# Side-chain requirements of a nanobody against a mycobacterial anti-sigma regulatory factor

The target, an anti-sigma regulatory factor from Mycobacteriaceae, has the sequence: MRLHPTVFAPRISRRLVHELGDPADLPQRVVDDAAFVVGELVAESIRRRHHDVEVDIELMAGQIAVRVFDAQARTPLFDDRTDTRPARCSTAVRHLAASWGCDRFQHGWEVWAVLRSPPSRSTRTAIGGGH

The starting nanobody has the sequence: QVQLQESGGGLVQAGGSLRLSCAKSGRTYTTARMGWFRQAPGKEREFVAAIHLVFGSTNYADSVKGRFTILRDKGMNTAYLQMNSLEPEDTAVYYCAARVVIPSEGRSYTFWGQGTQVTVSS

Folding the sequences together gives this model.
């Protein structure tokens, strides 16, 4: 879904997560966390850049993935290093997401996160972009 | 370390098909994207195709759209490039790439394979 860079964009993105996630067979906590995270990602993106953003939401068994990216992005480049240090994603996003990533392309950027139920005690890991 | 191993390159007649594989091994960091680039002699390396391992979305260079298909393995460690209707202009060294997030550094890095030769004869 494409969003204009207005003060309403974060609320619109949260509503979209609820519209898709609330009727799905997903824990309400996962839906609520995904809505909060997408709202934070959109708000930060709009604050930094005053142009349209694209929001993707993927429903999977037991989890929701959210992505916010430049609506003008065309092709990903792999040879540029991006500044993905923690200050670019809120502490809450990094805390809530099972995995996450922030990337910058030659003609665009992307931030994404996966929200799911907390793992069992046997699944803790040092996976990049998450937990 | 993260390592990428390409396979499936070789010599093929024009109009033929090849399937490239790229397997990621080593550290189990989250991989956002895998993709393919190519470089012909005397030319700059160019983007061919990429896939997002979480969202499954794909991007293609205009020159290969409709002929090439990028696929992912469910294990999120392998990408494939199915190349159909090959033309002599597709002759190049094909490089696999993976965009990996390293959380201790708060950064993403691109890891590259060593390349595999694809030669399309007329």
């Amino acid at each position: 879904m494409r969003l204009h860079p207005t003060v309403f964009a974060p609320r619109i993105s949260r509503r979209l997560v609820h519209e898709l996630g609330d009727p799905a067979d997903l824990p309400q906590r996962v839906v609520d966390d995904a809505a909060f995270v997408v709202g934070e990602l959109v708000a930060e993106s709009i604050r930094r850049r005053h142009h349209d953003v694209e929001v993707d939401i993927e429903l999977m068994a037991g989890q929701i993935a959210v992505r916010v990216f430049d609506a003008q992005a065309r092709t990903p480049l792999f040879d540029d290093r991006t500044d993905t240090r923690p200050a670019r994603c809120s502490t809450a996003v990094r805390h809530l997401a099972a995995s996450w990533g922030c990337d910058r392309f030659q003609h665009g950027w992307e931030v994404w996160a996966v929200l799911r139920s907390p793992p069992s005690r046997s699944t803790r890991t040092a996976i990049g972009g998450g937990h | 370390q993260v390592q990428l191993q390409e396979s499936g390159g070789g010599l093929v007649q024009a109009g033929g098909s090849l399937r490239l594989s790229c397997a990621k091994s080593g550290r189990t960091y989250t991989t956002a994207r895998m993709g393919w680039f190519r470089q012909a002699p005397g030319k700059e390396r160019e983007f061919v195709a990429a896939i997002h391992l979480v969202f499954g979305s794909t991007n293609y260079a205009d020159s290969v759209k409709g002929r090439f298909t990028i696929l992912r393995d469910k294990g999120m460690n392998t990408a494939y490039l199915q190349m159909n209707s090959l033309e002599p202009e597709d002759t190049a060294v094909y490089y696999c790439a993976a965009r990996v997030v390293i959380p201790s550094e708060g950064r993403s890095y691109t890891f590259w394979g060593q390349g595999t030769q694809v030669t399309v004869s007329s």

The site spans a strand surface bearing target Arg67, Glu110 and Trp112, and a loop bearing target Pro76 and Phe78. The binder's CDR2 lies against the strands, while framework and CDR residues surround target Phe78. All mutations are in the binder, and numbering is sequential along each chain rather than by an antibody scheme. Structures and effects on binding are computed estimates, untested by experiment.

## 1. Positions 32, 55 and 103

The binder with leucine in place of Ala32, arginine in place of Phe55 and phenylalanine in place of Pro103 is predicted to underperform the starting design badly. No reliable pose emerges. Binder Phe55 originally rests against target Ala65, Arg67 and Trp112, where arginine may introduce repulsion.

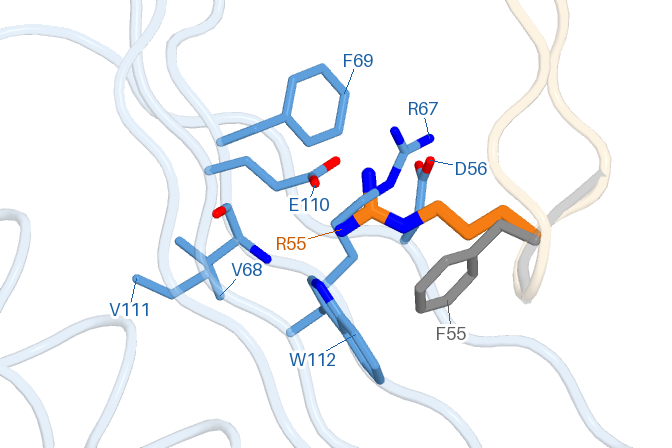
Arginine in place of Phe55, overlaid on the earlier pose near target Arg67 and Trp112, with the old side chain gray, the new orange and target residues blue. The close-ups each come from a single predicted structure, whose polar contacts are dashed; the text goes by what most predictions agree on, which may be fewer bonds.

## 2. Positions 54, 55, 106 and 108

With isoleucine in place of Val54, tyrosine in place of Phe55 and Gly106, and phenylalanine in place of Ser108, the target is expected to be bound far more weakly. The pose is uncertain. Binder Val54 and Phe55 both adjoin target Trp112 beforehand, so extra bulk may crowd it.

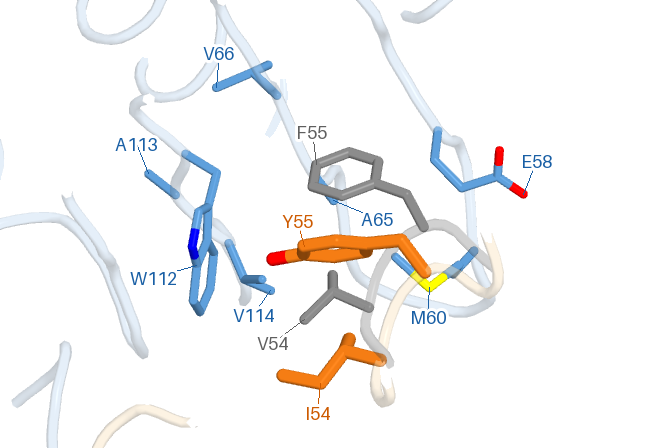
Tyr55 and Ile54 overlaid on the earlier pose, near target Ala65 and Trp112.

## 3. Positions 29, 101 and 106

Phenylalanine in place of Tyr29, glycine in place of Val101 and leucine in place of Gly106 are together predicted to be strongly affinity-reducing. The variant cannot be placed reliably, and the original residues' minimal contacts do not explain why.

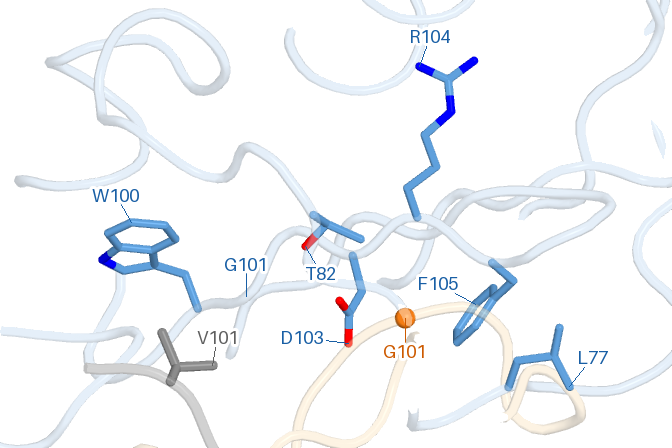
Gly101 overlaid on the earlier pose, near target Trp100 and Gly101.

## 4. Positions 29 and 106

With phenylalanine in place of Tyr29 and asparagine in place of Gly106, predicted affinity increases over the starting design. Where glycine only grazes the target, binder Asn106 meets target Arg88, Arg94 and Trp100 and hydrogen-bonds to the Cys89 backbone. Binder Val101 also settles against target Trp100, while Phe29 makes no lasting contact. The extended CDR3 interface plausibly explains the gain, and this variant becomes the working design.

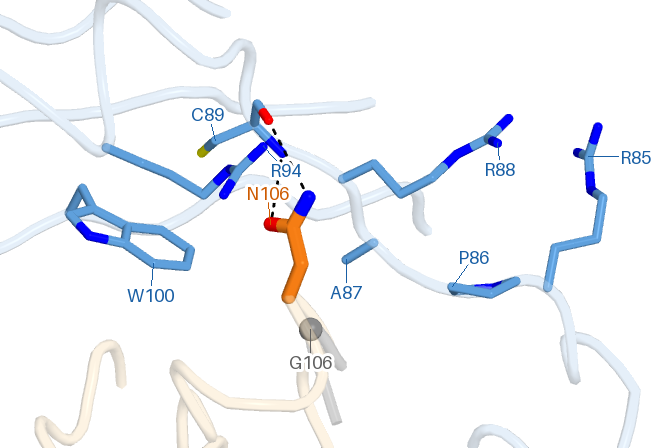
Asparagine in place of Gly106, near target Arg88, Cys89, Arg94 and Trp100.

## 5. Positions 35, 55, 59 and 103

The binder with serine in place of Gly35 and Asn59, tyrosine in place of Phe55 and leucine in place of Pro103 is predicted to fall far short of the working design. No dependable pose results. Tyrosine's hydroxyl may fit poorly on the strands, and serine may not reach target Pro76 as asparagine does.

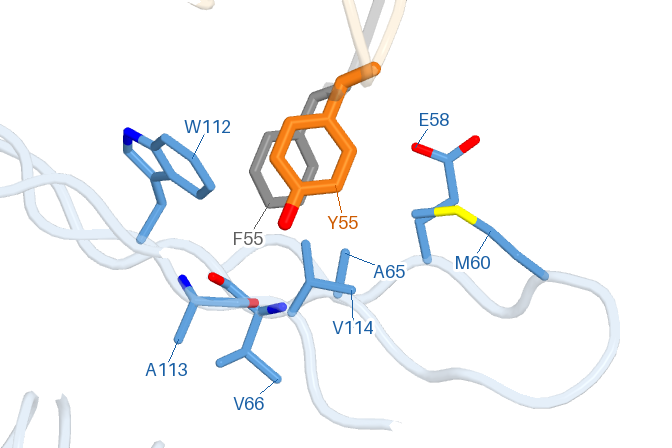
Tyr55 overlaid on the earlier pose, near target Glu58, Ala65 and Trp112.

## 6. Positions 55, 103 and 106

With glutamate in place of Phe55, methionine in place of Pro103 and tyrosine in place of Asn106, the target is expected to be bound much less well. Docking is unresolved. Glutamate would bring negative charge beside target Asp56 and Glu58, and the binder's Asn106 hydrogen bond may be forfeited.

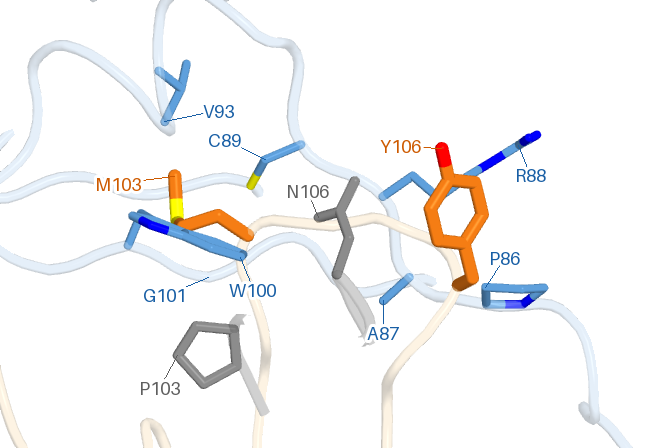
Tyr106 and Met103 overlaid on the earlier pose, near target Arg88, Cys89 and Trp100.

## 7. Positions 33, 35, 55 and 57

Phenylalanine in place of Arg33, leucine in place of Gly35, tyrosine in place of Phe55 and glycine in place of Ser57 are predicted to reduce affinity sharply. The pose is unreliable. The mutations remove the side chains that form a salt bridge with target Glu110 and a hydrogen bond with target Arg67.

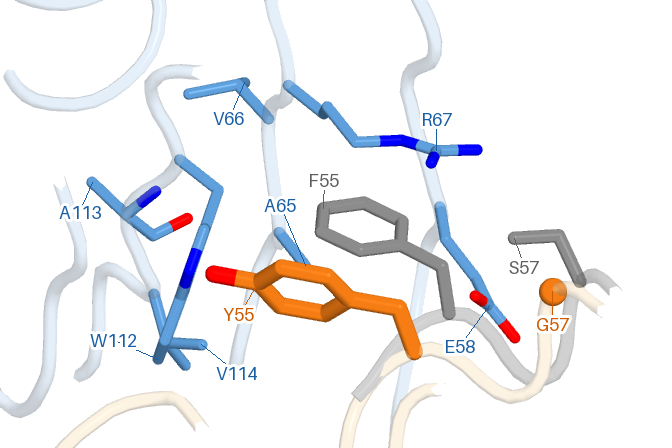
Tyr55 and Gly57 overlaid on the earlier pose, near target Arg67 and Trp112.

## 8. Positions 30, 55, 57 and 107

With leucine in place of Thr30 and Phe55, valine in place of Ser57 and tyrosine in place of Arg107, computed affinity decreases steeply. No arrangement is convincing. Leucine lacks the flat ring that covers the strands, and valine lacks serine's hydroxyl for bonding to target Arg67.

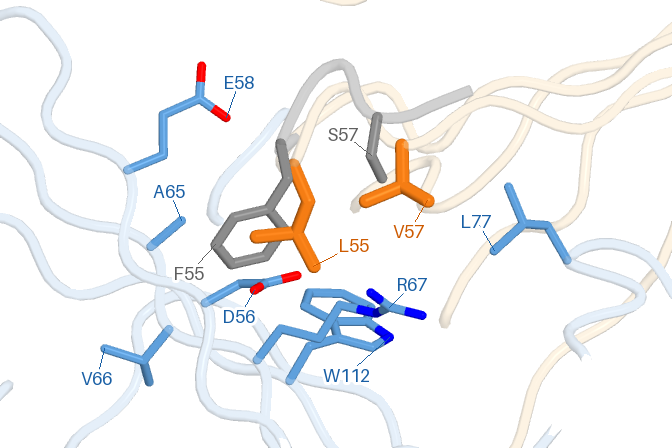
Leu55 and Val57 near target Ala65, Arg67 and Trp112.

## 9. Positions 33 and 109

The binder with proline in place of Arg33 and phenylalanine in place of Tyr109 is predicted to underperform the working design by a wide margin. Its placement is uncertain. Binder Tyr109 has no stable contact to lose, so suspicion falls on proline, which cannot pair with target Glu110 and may distort CDR1.

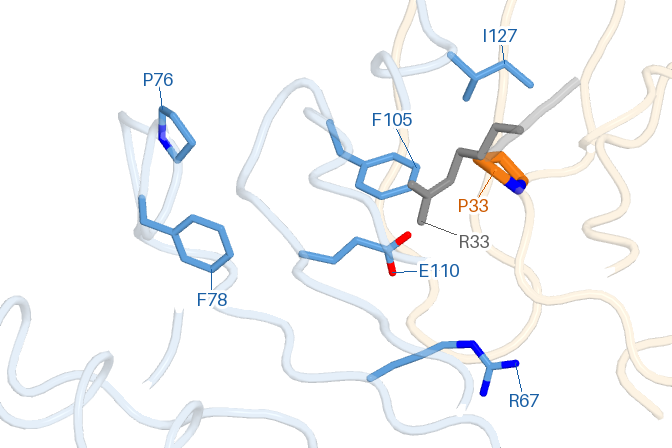
Proline in place of Arg33, near target Pro76, Phe78 and Glu110.

## 10. Positions 55, 99 and 106

With proline in place of Phe55, glycine in place of Arg99 and tyrosine in place of Asn106, far weaker binding is expected. No trustworthy pose is found. Besides the aromatic ring, the binder gives up an arginine that lies against target Phe78 and pairs with target Asp103.

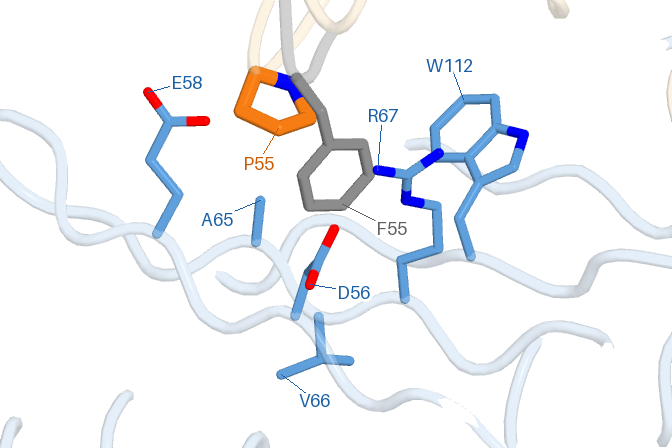
Pro55 overlaid on the earlier pose, near target Ala65, Arg67 and Trp112.

## 11. Positions 101, 106 and 109

Glycine in place of Val101, aspartate in place of Asn106 and lysine in place of Tyr109 are together predicted to be affinity-enhancing. Binder Asp106 trades asparagine's contacts for a salt bridge with target Arg94 and a backbone hydrogen bond to target Arg85. Binder Gly101 and Lys109 only brush the surface, but Arg33 gains a salt bridge with target Asp103, and Arg99 bonds to the target Asp79 backbone. Better charge pairing may be responsible, and all three mutations enter the working design.

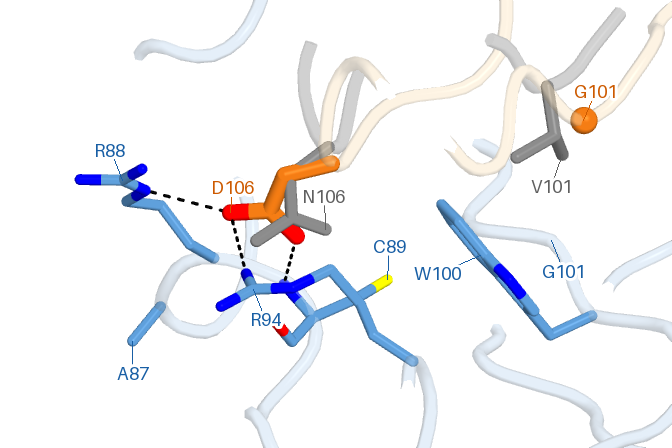
Asp106 and Gly101 near target Arg88, Arg94 and Trp100.

## 12. Positions 30 and 108

With serine in place of Thr30 and histidine in place of Ser108, predicted affinity is roughly maintained. Binder Ser30 loses threonine's contact with target Trp112. Binder His108 hydrogen-bonds to the backbone of target Trp100 rather than Cys102, and leans on target Gly101. These changes may offset each other, and the working design is unchanged.

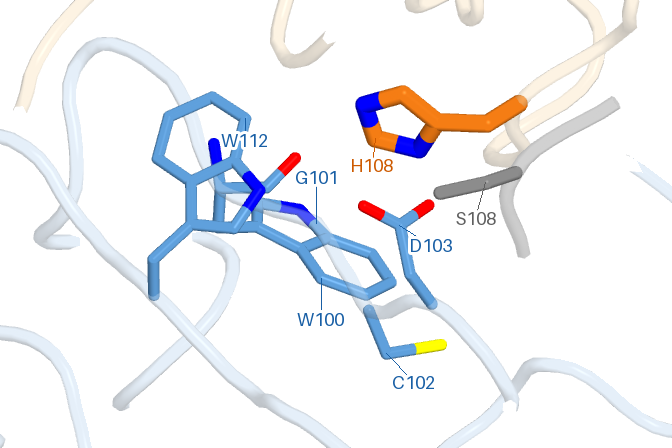
Histidine in place of Ser108, near target Trp100, Gly101 and Cys102.

## 13. Positions 33 and 102

The binder with isoleucine in place of Arg33 and phenylalanine in place of Ile102 is predicted to trail the working design greatly. Binder Ile33 keeps arginine's contacts with target Pro76, Phe78 and Phe105 but loses the salt bridges to Asp103 and Glu110, suggesting that nonpolar contact cannot substitute for charge. Binder Phe102 also loses a faint contact with target Trp100.

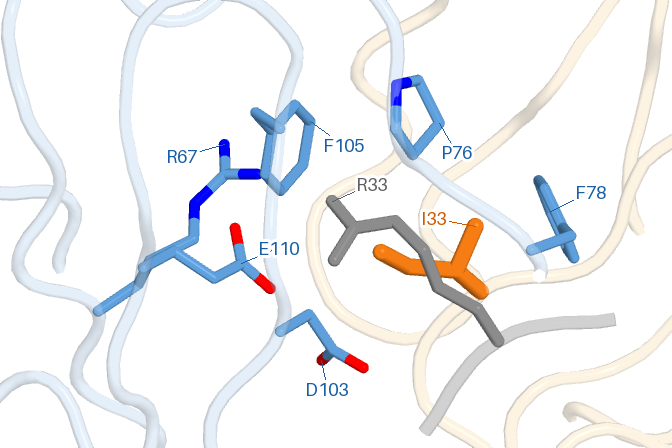
Isoleucine in place of Arg33, near target Phe78, Asp103 and Glu110.

## 14. Positions 33, 35 and 103

With leucine in place of Arg33, serine in place of Gly35 and alanine in place of Pro103, the target is expected to be bound far more poorly. The pose is undetermined. The replaced glycine and proline make only marginal contacts, so the missing arginine salt bridges are the likeliest cause.

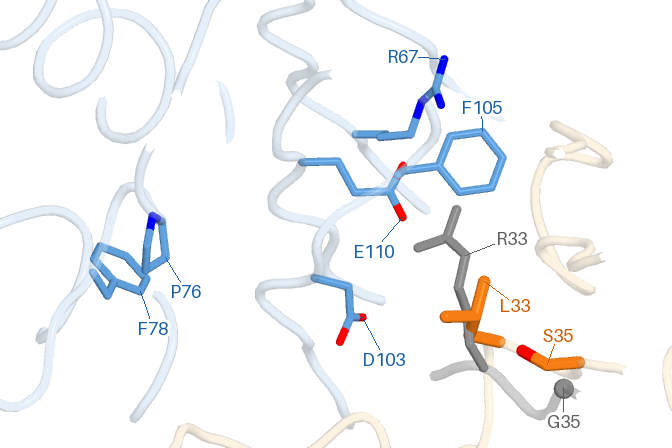
Leu33 and Ser35 near target Phe78, Asp103 and Glu110.

## 15. Positions 31, 53, 106 and 108

Valine in place of Thr31, alanine in place of Leu53, phenylalanine in place of Asp106 and histidine in place of Ser108 are jointly predicted to enhance affinity. The salt bridge to target Arg94 disappears, binder His108 merely skims the target, and the other new residues make no persistent contact. The benefit may be indirect: binder Ile102 now lies against target Trp100 with a backbone-to-backbone hydrogen bond, and binder Pro103 meets target Ser99. All four mutations are carried forward.

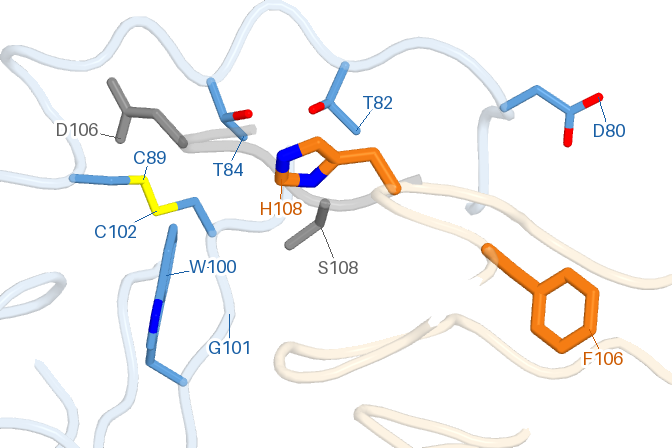
His108 and Phe106 near target Asp80, Thr82 and Trp100.

## 16. Positions 33, 52 and 55

With tyrosine in place of Arg33 and His52 and glutamate in place of Phe55, computed affinity drops far below that of the working design. No credible pose remains. Binder Arg33 and His52 both bond to target Glu110 beforehand, and bulky, neutral rings probably cannot reproduce that arrangement.

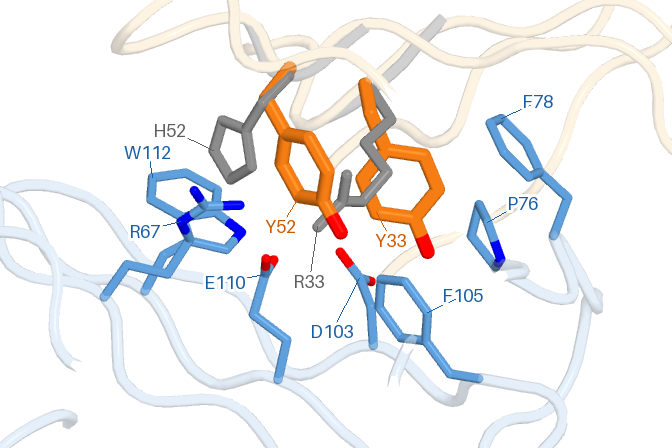
Tyr33 and Tyr52 overlaid on the earlier pose, near target Glu110 and Trp112.

## 17. Positions 33 and 59

The binder with glycine in place of Arg33 and proline in place of Asn59 is predicted to underperform the working design severely. Glycine forms no salt bridges, and proline retains contact with target Pro76 but loses the hydrogen bond to the Arg74 backbone. The pose shifts, and CDR3 loses its contacts with target Ser99 and Trp100.

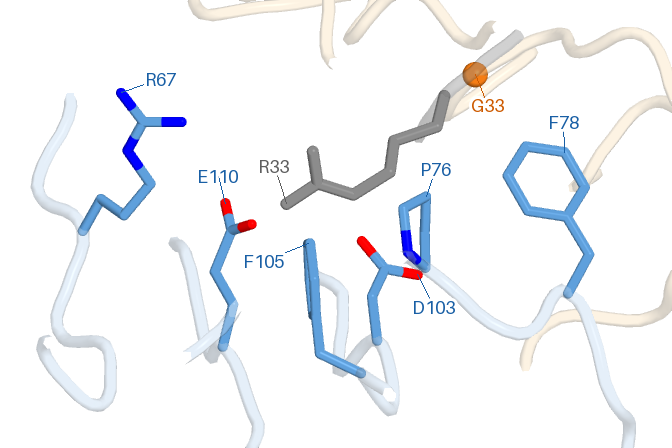
Glycine in place of Arg33, near target Phe78, Asp103 and Glu110.

## 18. Positions 50, 55, 57 and 108

With proline in place of Ala50, asparagine in place of Phe55 and Ser57, and tyrosine in place of His108, much weaker binding is expected. The complex is poorly defined. The mutations alter the binder's contacts with target Phe78, Arg67 and the strand surface together, so the cause cannot be isolated.

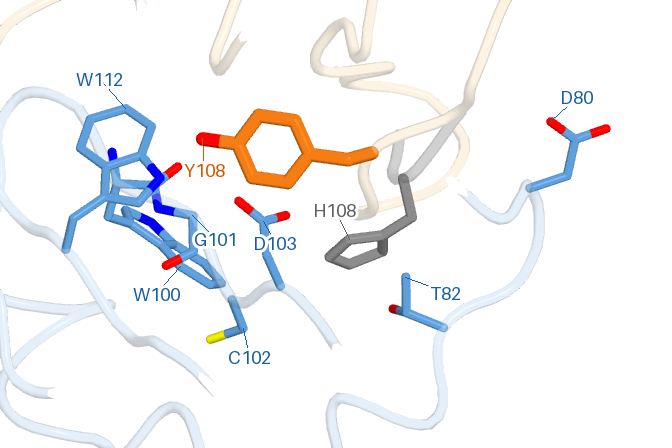
Tyr108 overlaid on the earlier pose, near target Asp80, Thr82 and Trp100.

## The final design and the target's preferences

The best design comes from step 15, with a confidently modeled interface and far stronger predicted binding than the starting nanobody. It carries Phe29, Val31, Ala53, Gly101, Phe106, His108 and Lys109, and its sequence is: QVQLQESGGGLVQAGGSLRLSCAKSGRTFTVARMGWFRQAPGKEREFVAAIHAVFGSTNYADSVKGRFTILRDKGMNTAYLQMNSLEPEDTAVYYCAARVGIPSEFRHKTFWGQGTQVTVSS

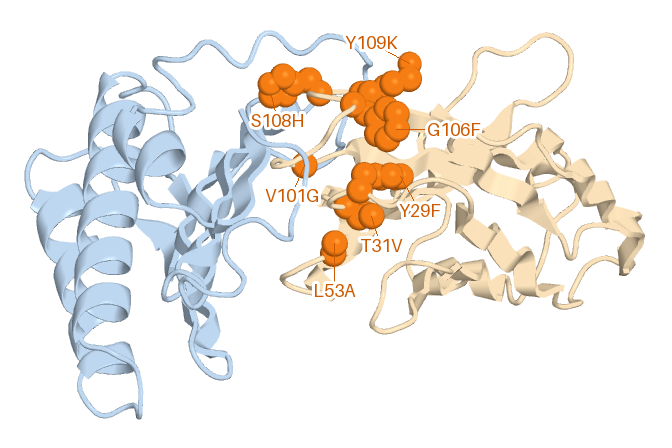
The final complex, with the target pale blue, the binder pale orange and side chains differing from the start shown as orange spheres.

The predictions favor keeping the original core. Binder position 33 suits arginine, which lies against the target's Pro76 and Phe78 and pairs with Asp103 and Glu110, despite the nearby positive charge of target Arg67. Position 55 suits phenylalanine, spread across the strands. Every variant replacing either residue fares far worse, even with tyrosine at 55, although none changes either alone.

The modeled interface also relies on binder Phe37, Ala50, Ala97, Arg99, Thr110 and Trp112 around target Phe78, and on compact Ala32 and Val54 against target Trp112. Binder His52, Ser57 and Asn59 supply hydrogen bonds to target Glu110, Arg67 and the Arg74 backbone, respectively.

CDR3 offers the most room for change, with the predictions favoring contact between binder Ile102 and Pro103 and target Trp100 and Ser99. Position 106 has no single required chemistry: asparagine, aspartate and phenylalanine appear in improved designs, whereas leucine and tyrosine appear only in much poorer combinations. Above all, the predictions favor varying this periphery while avoiding loss of the charge at 33, the unmodified ring at 55 or the hydrogen bonds of CDR2.